# Fitting an antibody Fv to a PqqD family protein

The site on this PqqD family protein from Bacillota mixes acidic side chains with hydrophobic ones across helices and loops. A binder must cover the nonpolar surface without stranding carboxylates or backbone groups that would otherwise hydrogen-bond to water.

Target sequence: MKLKNEFITYNTDDRQIMVATDTKLFSGLVKSNETAAFIIDCLKEETDEDSIIEKMLQEYDAPREVIAKDVHLVIEKLKGINAIDA

Starting Fv: VH: EVKLQESGGGLVQPGGSLKLSCATSGFTMSKHSMYWVRQTPEKRLEWVAYIWPLGNSVYYPDTVKGRFTISRDNAKNTLYLQMSRLKSEDTAMYYCARGYKSSAMDYWGQGTTVTVSS VL: DIVLTQSPSSLSASLGDTITITCHASQNSSDKLSWYQQKPGNIPKLLIYKASSLHTGVPSRFSGSGSGTGFTLTISSLQPEDIATYYCQQLYETKLTFGGGTKLEIK

Structure prediction before any mutation:
Amino acid sequence: MKLKNEFITYNTDDRQIMVATDTKLFSGLVKSNETAAFIIDCLKEETDEDSIIEKMLQEYDAPREVIAKDVHLVIEKLKGINAIDA
Amino acid sequence: EVKLQESGGGLVQPGGSLKLSCATSGFTMSKHSMYWVRQTPEKRLEWVAYIWPLGNSVYYPDTVKGRFTISRDNAKNTLYLQMSRLKSEDTAMYYCARGYKSSAMDYWGQGTTVTVSS
Amino acid sequence: DIVLTQSPSSLSASLGDTITITCHASQNSSDKLSWYQQKPGNIPKLLIYKASSLHTGVPSRFSGSGSGTGFTLTISSLQPEDIATYYCQQLYETKLTFGGGTKLEIK
Repeated sequence: MKLKNEFITYNTDDRQIMVATDTKLFSGLVKSNETAAFIIDCLKEETDEDSIIEKMLQEYDAPREVIAKDVHLVIEKLKGINAIDA
Repeated sequence: EVKLQESGGGLVQPGGSLKLSCATSGFTMSKHSMYWVRQTPEKRLEWVAYIWPLGNSVYYPDTVKGRFTISRDNAKNTLYLQMSRLKSEDTAMYYCARGYKSSAMDYWGQGTTVTVSS
Repeated sequence: DIVLTQSPSSLSASLGDTITITCHASQNSSDKLSWYQQKPGNIPKLLIYKASSLHTGVPSRFSGSGSGTGFTLTISSLQPEDIATYYCQQLYETKLTFGGGTKLEIK
């Protein structure tokens, strides 16, 4: 899975902002906290949930089940706005 | 060098409130679980709150749930503990600590004393 | 809720001795058990995590073992600097608990 090329991100001082270049895909603005931004950044290259979880386990001090739940929730939100090439 | 320093302790009457702060440096706080642990005058260690780095996942023992609130400001490298409706049983040295391996605490601050007079 | 019961509550031993401190969990718990050393006037210091893993910089004369309900901290070749109170701690089903402590004195 990978973030669609039509979705681009910018970093502000305190969060990540994501927009679609085609408003027919998505006509809004996504504000992401640090961990959601990390997950979205992993999706800029072809990947899967387990690979993202393993990267987060190396960077974040949390149990695998806590990380997996957050990864899944972020990916489901991105699928809900058609941001993922499944 | 990893450093943690608590502040905001003091003497308070029963039913009062205090907000503790924990200033951190030498690591990326946003990637770590963070803990508040207190040591009673009898030298018992008691967990007070912890927060995972992901989501709003916060946890409390029943003894403080509804009275205490843990929060963090990662941009300021600061952990907080808001304490309300304080009781004499809350008298202790309050430590902040950095999580390690999802179950331990590898660095602790020097602590701040909270005394609830009655 | 899990209750951690440490034994003994206090202990007096000689330099060079090997001693054991036990931590008993009231029900079968995970391997997320840690041991801390608190020297007089000092803050707690992590010794052992995940029941048996030695934390960085801790002397190899410290070791941890056990699983389920029974956990042990072993200190071999006791040194003068080992005078401290020792605490076990575990995380189980989102709850974090400490043992009551074991005060070690050296003659």

All structures and binding effects here are inferred by computation, not observed. Binder residues are marked HC (heavy chain) or LC (light chain), and unmarked residues are the target's. Numbering runs sequentially along each chain.

## HC serine 102 to aspartate, HC serine 103 to phenylalanine

In the starting design, our initial running best, HC Ser102 hydrogen-bonds to Asp61 and the Ala62 backbone and rests against Pro63. HC Ser103 has no lasting contact. The variant is predicted to bind far more weakly. Its pose is unreliable, but a carboxylate beside Asp61 could be repelled.

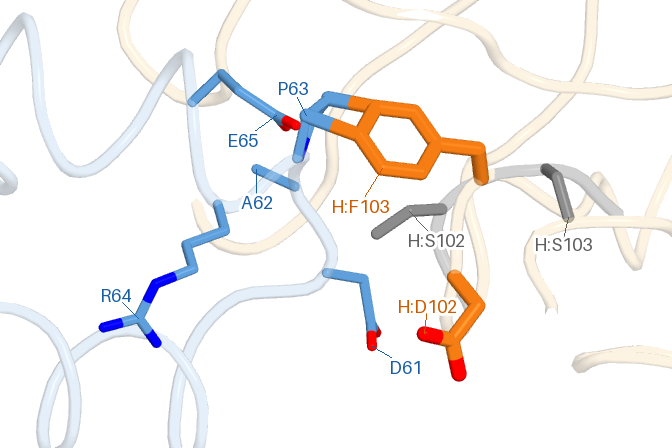
HC Asp102 and HC Phe103 near Asp61 through Glu65, with old side chains gray, new ones orange and target residues blue. Only one of the repeated predictions is pictured each time, with dashes for its possible hydrogen bonds; the description keeps to bonds found in a majority of the models.

## HC serine 103 to phenylalanine, LC threonine 94 to valine

Neither original residue steadily touches the target. The predicted consequence for complex formation is a loss. With no dependable pose, contacts cannot explain it.

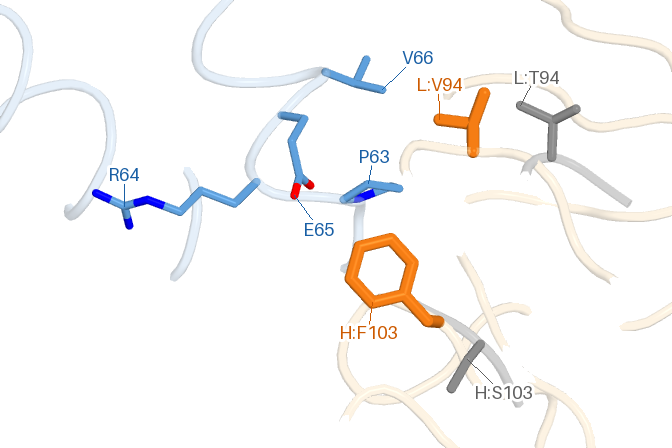
HC Phe103 and LC Val94, shown with Pro63 through Val66.

## HC tyrosine 100 to asparagine, HC serine 102 to aspartate

HC Tyr100 hydrogen-bonds to Asp61 through its backbone, alongside HC Ser102. These replacements are expected to make the Fv bind worse. The pose is uncertain, though either could disturb the CDR-H3 loop around Asp61.

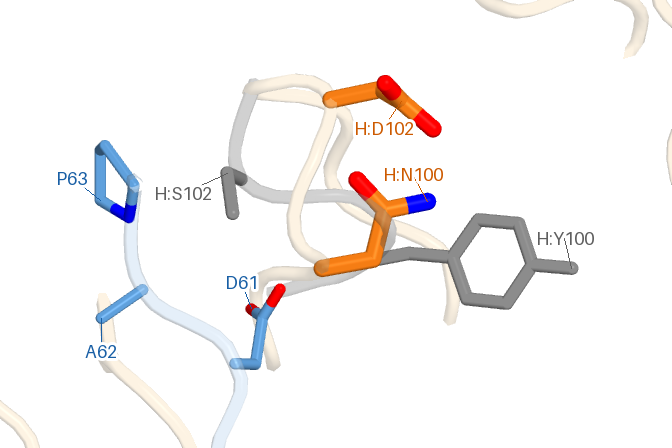
HC Asn100 and HC Asp102 overlaid on the earlier pose, with Asp61, Ala62 and Pro63.

## HC serine 102 to aspartate, HC serine 103 to phenylalanine, LC threonine 94 to valine

Of these residues, only HC Ser102 engages the target, at Asp61 through Pro63. The variant is predicted to bind more weakly than the running best. No trustworthy pose emerges, and charge repulsion remains a possible cause.

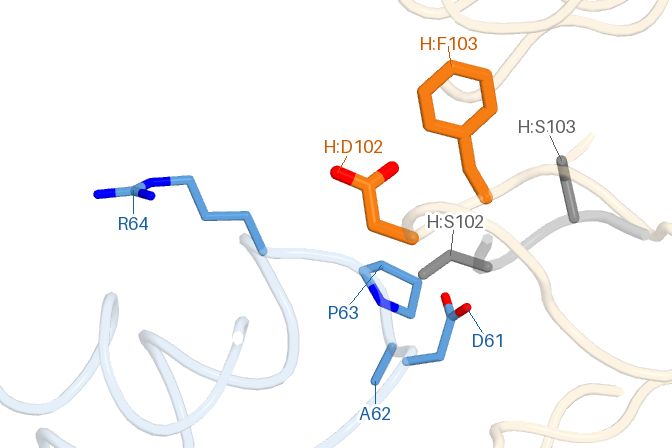
HC Asp102 and HC Phe103 with Asp61 through Arg64.

## HC lysine 31 to asparagine, HC histidine 32 to lysine

HC Lys31 forms a salt bridge with Glu59, lies against Tyr60 and bonds backbone to backbone with Asp61, which HC His32 only grazes. A loss of binding is predicted. The pose is unresolved, but a charge moved one position along may no longer reach Glu59.

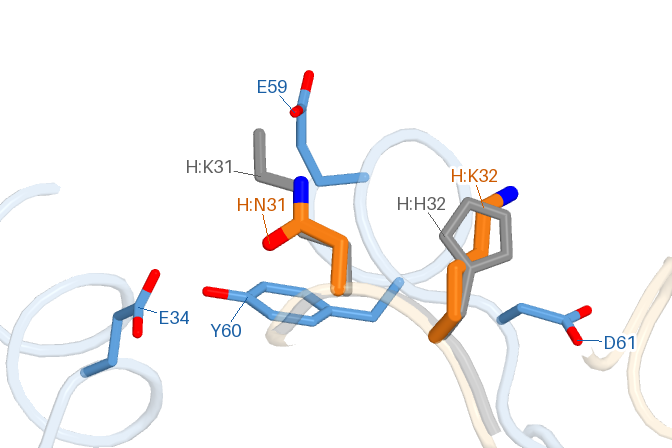
HC Asn31 and HC Lys32 with Glu34, Glu59, Tyr60 and Asp61.

## HC serine 33 to threonine, HC proline 53 to lysine

HC Ser33 hydrogen-bonds to Asp61, and HC Pro53 nestles against Tyr60 through Ala62. The replacements are expected to make binding much worse. No reliable pose is available, though larger side chains might crowd this target loop.

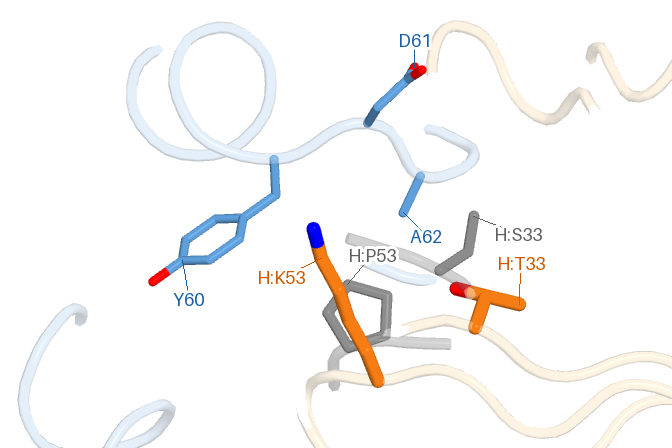
HC Thr33 and HC Lys53 with Tyr60, Asp61 and Ala62.

## HC histidine 32 to arginine, HC proline 53 to asparagine

HC His32 brushes Asp61, while HC Pro53 covers Tyr60 through Ala62. This variant is predicted to bind more weakly. Its pose is uncertain, but losing proline's rigid, nonpolar ring could contribute both here and with lysine.

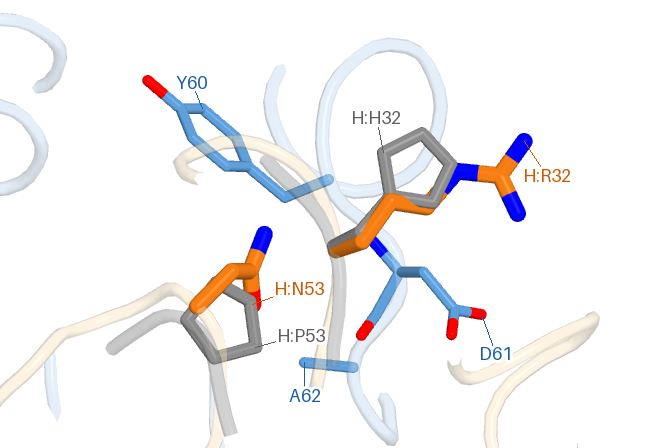
HC Arg32 and HC Asn53 with Tyr60, Asp61 and Ala62.

## HC leucine 54 to valine, HC lysine 101 to arginine

HC Leu54 contacts Thr35, Met56, Tyr60, Ile67 and Asp70. The HC Lys101 backbone hydrogen-bonds to Asp61. The predicted consequence is a large gain, and this variant becomes the running best.

HC Val54 trades Thr35 for Ala62 and keeps the other contacts, while HC Arg101 only skims Asp61. A shorter hydrophobic side chain may fit this patch more comfortably, although neither replacement is tested alone.

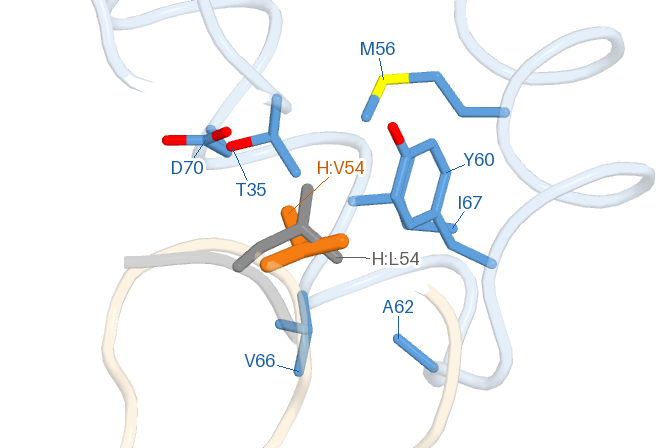
HC leucine 54 to valine among Thr35, Met56, Tyr60, Ala62, Ile67 and Asp70.

## HC serine 102 to aspartate, HC serine 103 to phenylalanine, on the new background

HC Ser102 still engages Asp61 through Pro63, and HC Ser103 has no steady partner. The pair is expected to make binding much worse. Again the pose is unreliable, and the changes carried forward evidently do not rescue this combination.

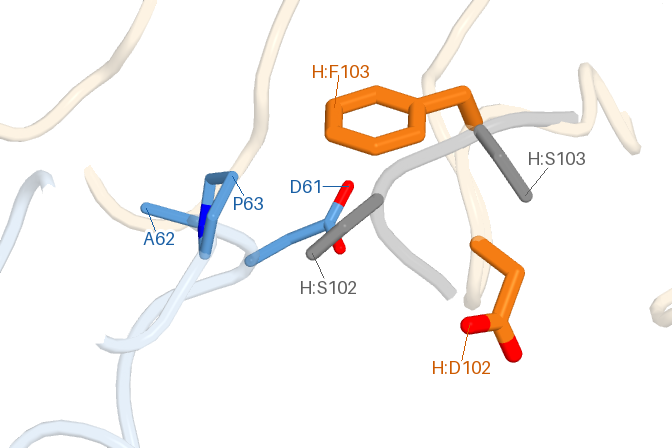
HC Asp102 and HC Phe103 overlaid on the earlier pose, with Asp61, Ala62 and Pro63.

## HC tryptophan 52 to tyrosine, HC valine 58 to threonine, HC arginine 101 to glycine

HC Trp52 lies against Ala62, Pro63 and Val66. HC Val58 has no lasting contact, and HC Arg101 skims Asp61. The variant is predicted to bind more strongly, and it becomes the running best.

The pose shifts. HC Tyr52 leaves Pro63, adds Thr35, Ile67 and Asp70, and hydrogen-bonds to Asp70. HC Gly101 restores the backbone bond to Asp61, while HC Thr58 stays clear. HC His32 settles against Asp61, HC Ser33 switches to that residue's backbone, and HC Val54 leaves Met56. Tyrosine plausibly suits a hydrophobic patch with an acidic edge, and glycine may free CDR-H3 to approach, but their contributions cannot be separated.

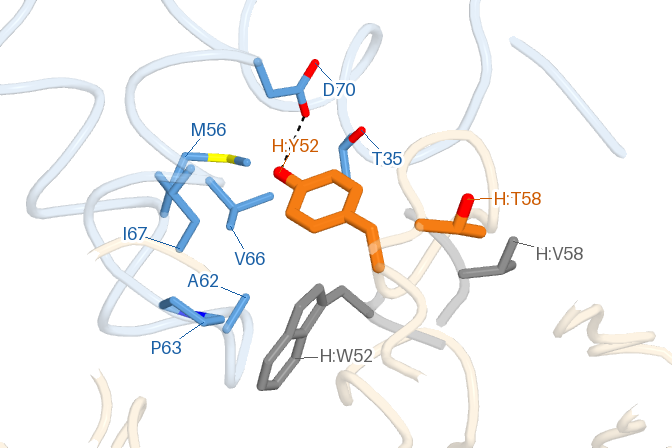
HC Tyr52 and HC Thr58, shown with Thr35, Ala62, Pro63, Val66, Ile67 and Asp70.

## HC lysine 31 to arginine, HC tyrosine 50 to histidine, HC tyrosine 100 to asparagine

HC Lys31 now pairs with Glu34 as well as Glu59. HC Tyr50 covers Pro63 and Val66, and the HC Tyr100 backbone bonds to Asp61. A large loss is predicted. In a shifted pose, HC Arg31 keeps the salt bridges, but HC His50 and HC Asn100 disengage, suggesting that the tyrosine replacements carry the cost.

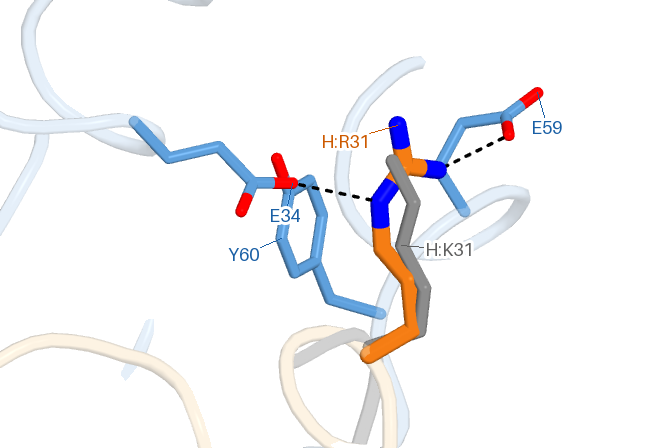
HC lysine 31 to arginine beside Glu34, Glu59 and Tyr60.

## HC asparagine 56 to leucine, LC lysine 32 to arginine

HC Asn56 lightly touches Asn33, and LC Lys32 forms a salt bridge with Glu65. The replacements are expected to make binding much worse. The pose shifts, HC Leu56 finds no partner, and LC Arg32 merely grazes Pro63. HC His32 and HC Ser33 also lose contacts with Asp61. Keeping the positive charge apparently does not guarantee the salt bridge.

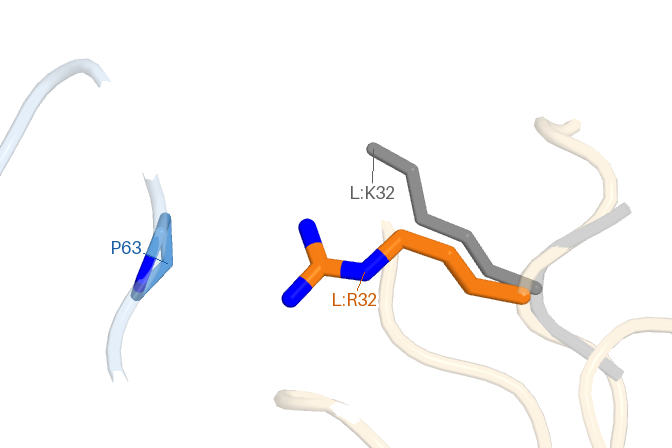
LC lysine 32 to arginine near Pro63, with the old binder overlaid on the new pose.

## HC serine 30 to alanine, HC glycine 99 to glutamate, HC glycine 101 to proline

HC Ser30 hydrogen-bonds to Glu34. HC Gly99 brushes Asp61, and the HC Gly101 backbone bonds to it. The variant is predicted to bind far more weakly. Its pose is undetermined, but each replacement carries a chemical risk: alanine lacks the hydroxyl, glutamate brings like charge toward Asp61, and proline has no backbone NH to donate.

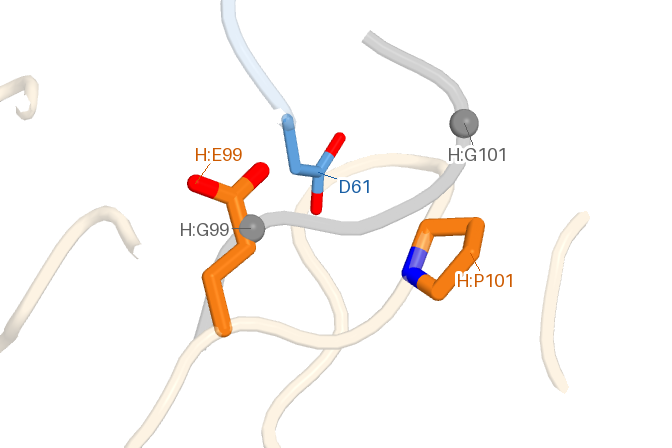
HC Glu99 and HC Pro101 with Asp61.

## HC tyrosine 52 to phenylalanine, HC serine 102 to tyrosine

HC Tyr52 spans the hydrophobic patch and bonds to Asp70, while HC Ser102 bonds to Asp61 and Ala62. The predicted consequence is a large loss. HC Phe52 gains Tyr60 but loses Thr35 and Asp70. HC Tyr102 keeps a backbone bond to Asp61 and reaches Leu57, yet HC Tyr100 loses its own bond to Asp61. Both the missing hydroxyl at HC 52 and the added bulk in CDR-H3 may matter.

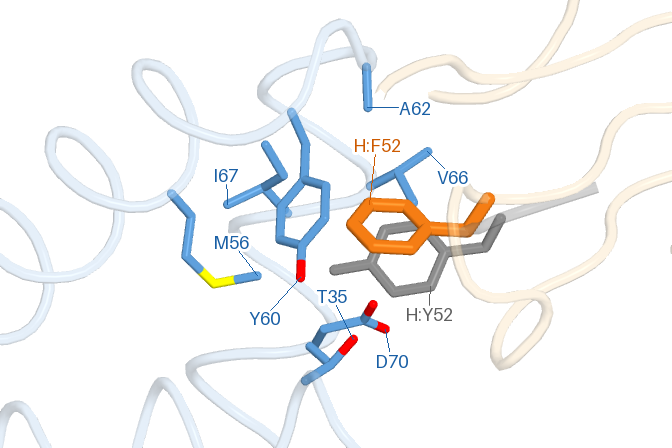
HC tyrosine 52 to phenylalanine among Thr35, Tyr60, Ala62, Val66, Ile67 and Asp70.

## HC valine 54 to phenylalanine, HC serine 102 to aspartate, LC lysine 32 to tyrosine

HC Val54 now rests on Asn33 through Thr35, HC Ser102 holds Asp61 and Ala62, and LC Lys32 pairs with Glu65. These replacements are expected to make binding much worse. HC Phe54 loses Asn33, LC Tyr32 disengages, and HC Asp102 leaves Asp61 for Pro63 and Arg64, consistent with repulsion. HC Ser30 and HC Tyr100 lose their hydrogen bonds, and new LC Thr94 contacts with Glu65 apparently cannot compensate.

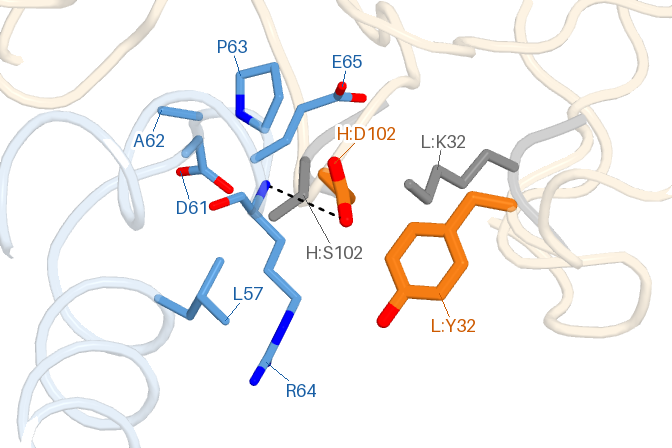
HC Asp102 and LC Tyr32 with Leu57 and Asp61 through Glu65.

## What this target wants

The best design overall carries HC Tyr52, HC Val54, HC Thr58 and HC Gly101. Its interface is confidently modelled, and its predicted binding is far stronger than the starting design's.

Final Fv: VH: EVKLQESGGGLVQPGGSLKLSCATSGFTMSKHSMYWVRQTPEKRLEWVAYIYPVGNSTYYPDTVKGRFTISRDNAKNTLYLQMSRLKSEDTAMYYCARGYGSSAMDYWGQGTTVTVSS VL: DIVLTQSPSSLSASLGDTITITCHASQNSSDKLSWYQQKPGNIPKLLIYKASSLHTGVPSRFSGSGSGTGFTLTISSLQPEDIATYYCQQLYETKLTFGGGTKLEIK

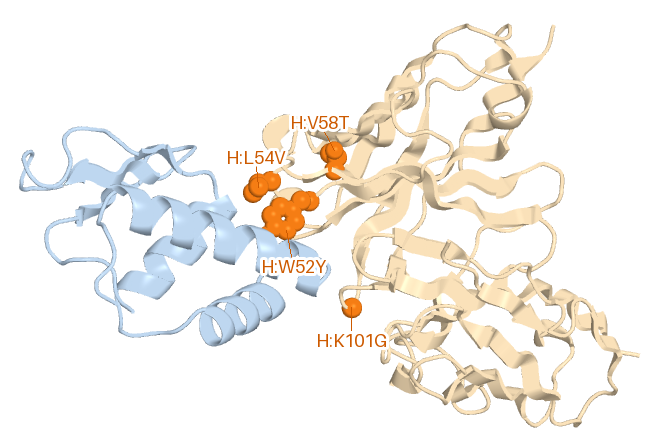
The final complex, with the target pale blue, the binder pale orange and side chains that differ from the start as orange spheres.

The predictions favor surrounding Asp61 with backbone hydrogen bonds from HC 31, 33 and 100 through 102, keeping small residues at HC 101 and 102. They favor HC Tyr50 over Pro63 and Val66, HC Tyr52 reaching across Val66 and Ile67 to Asp70, HC Pro53 against Tyr60 and Ala62, and compact HC Val54 beside Thr35. At the acidic rim, they favor HC Ser30 for Glu34, a positive HC 31 for Glu34 and Glu59, and LC Lys32 for Glu65.

Because every variant combines replacements, these individual preferences remain inferences. The predictions argue against acidic side chains near Asp61, added bulk or proline in this stretch of CDR-H3, and giving up the rim's salt bridges or the hydroxyl that meets Asp70.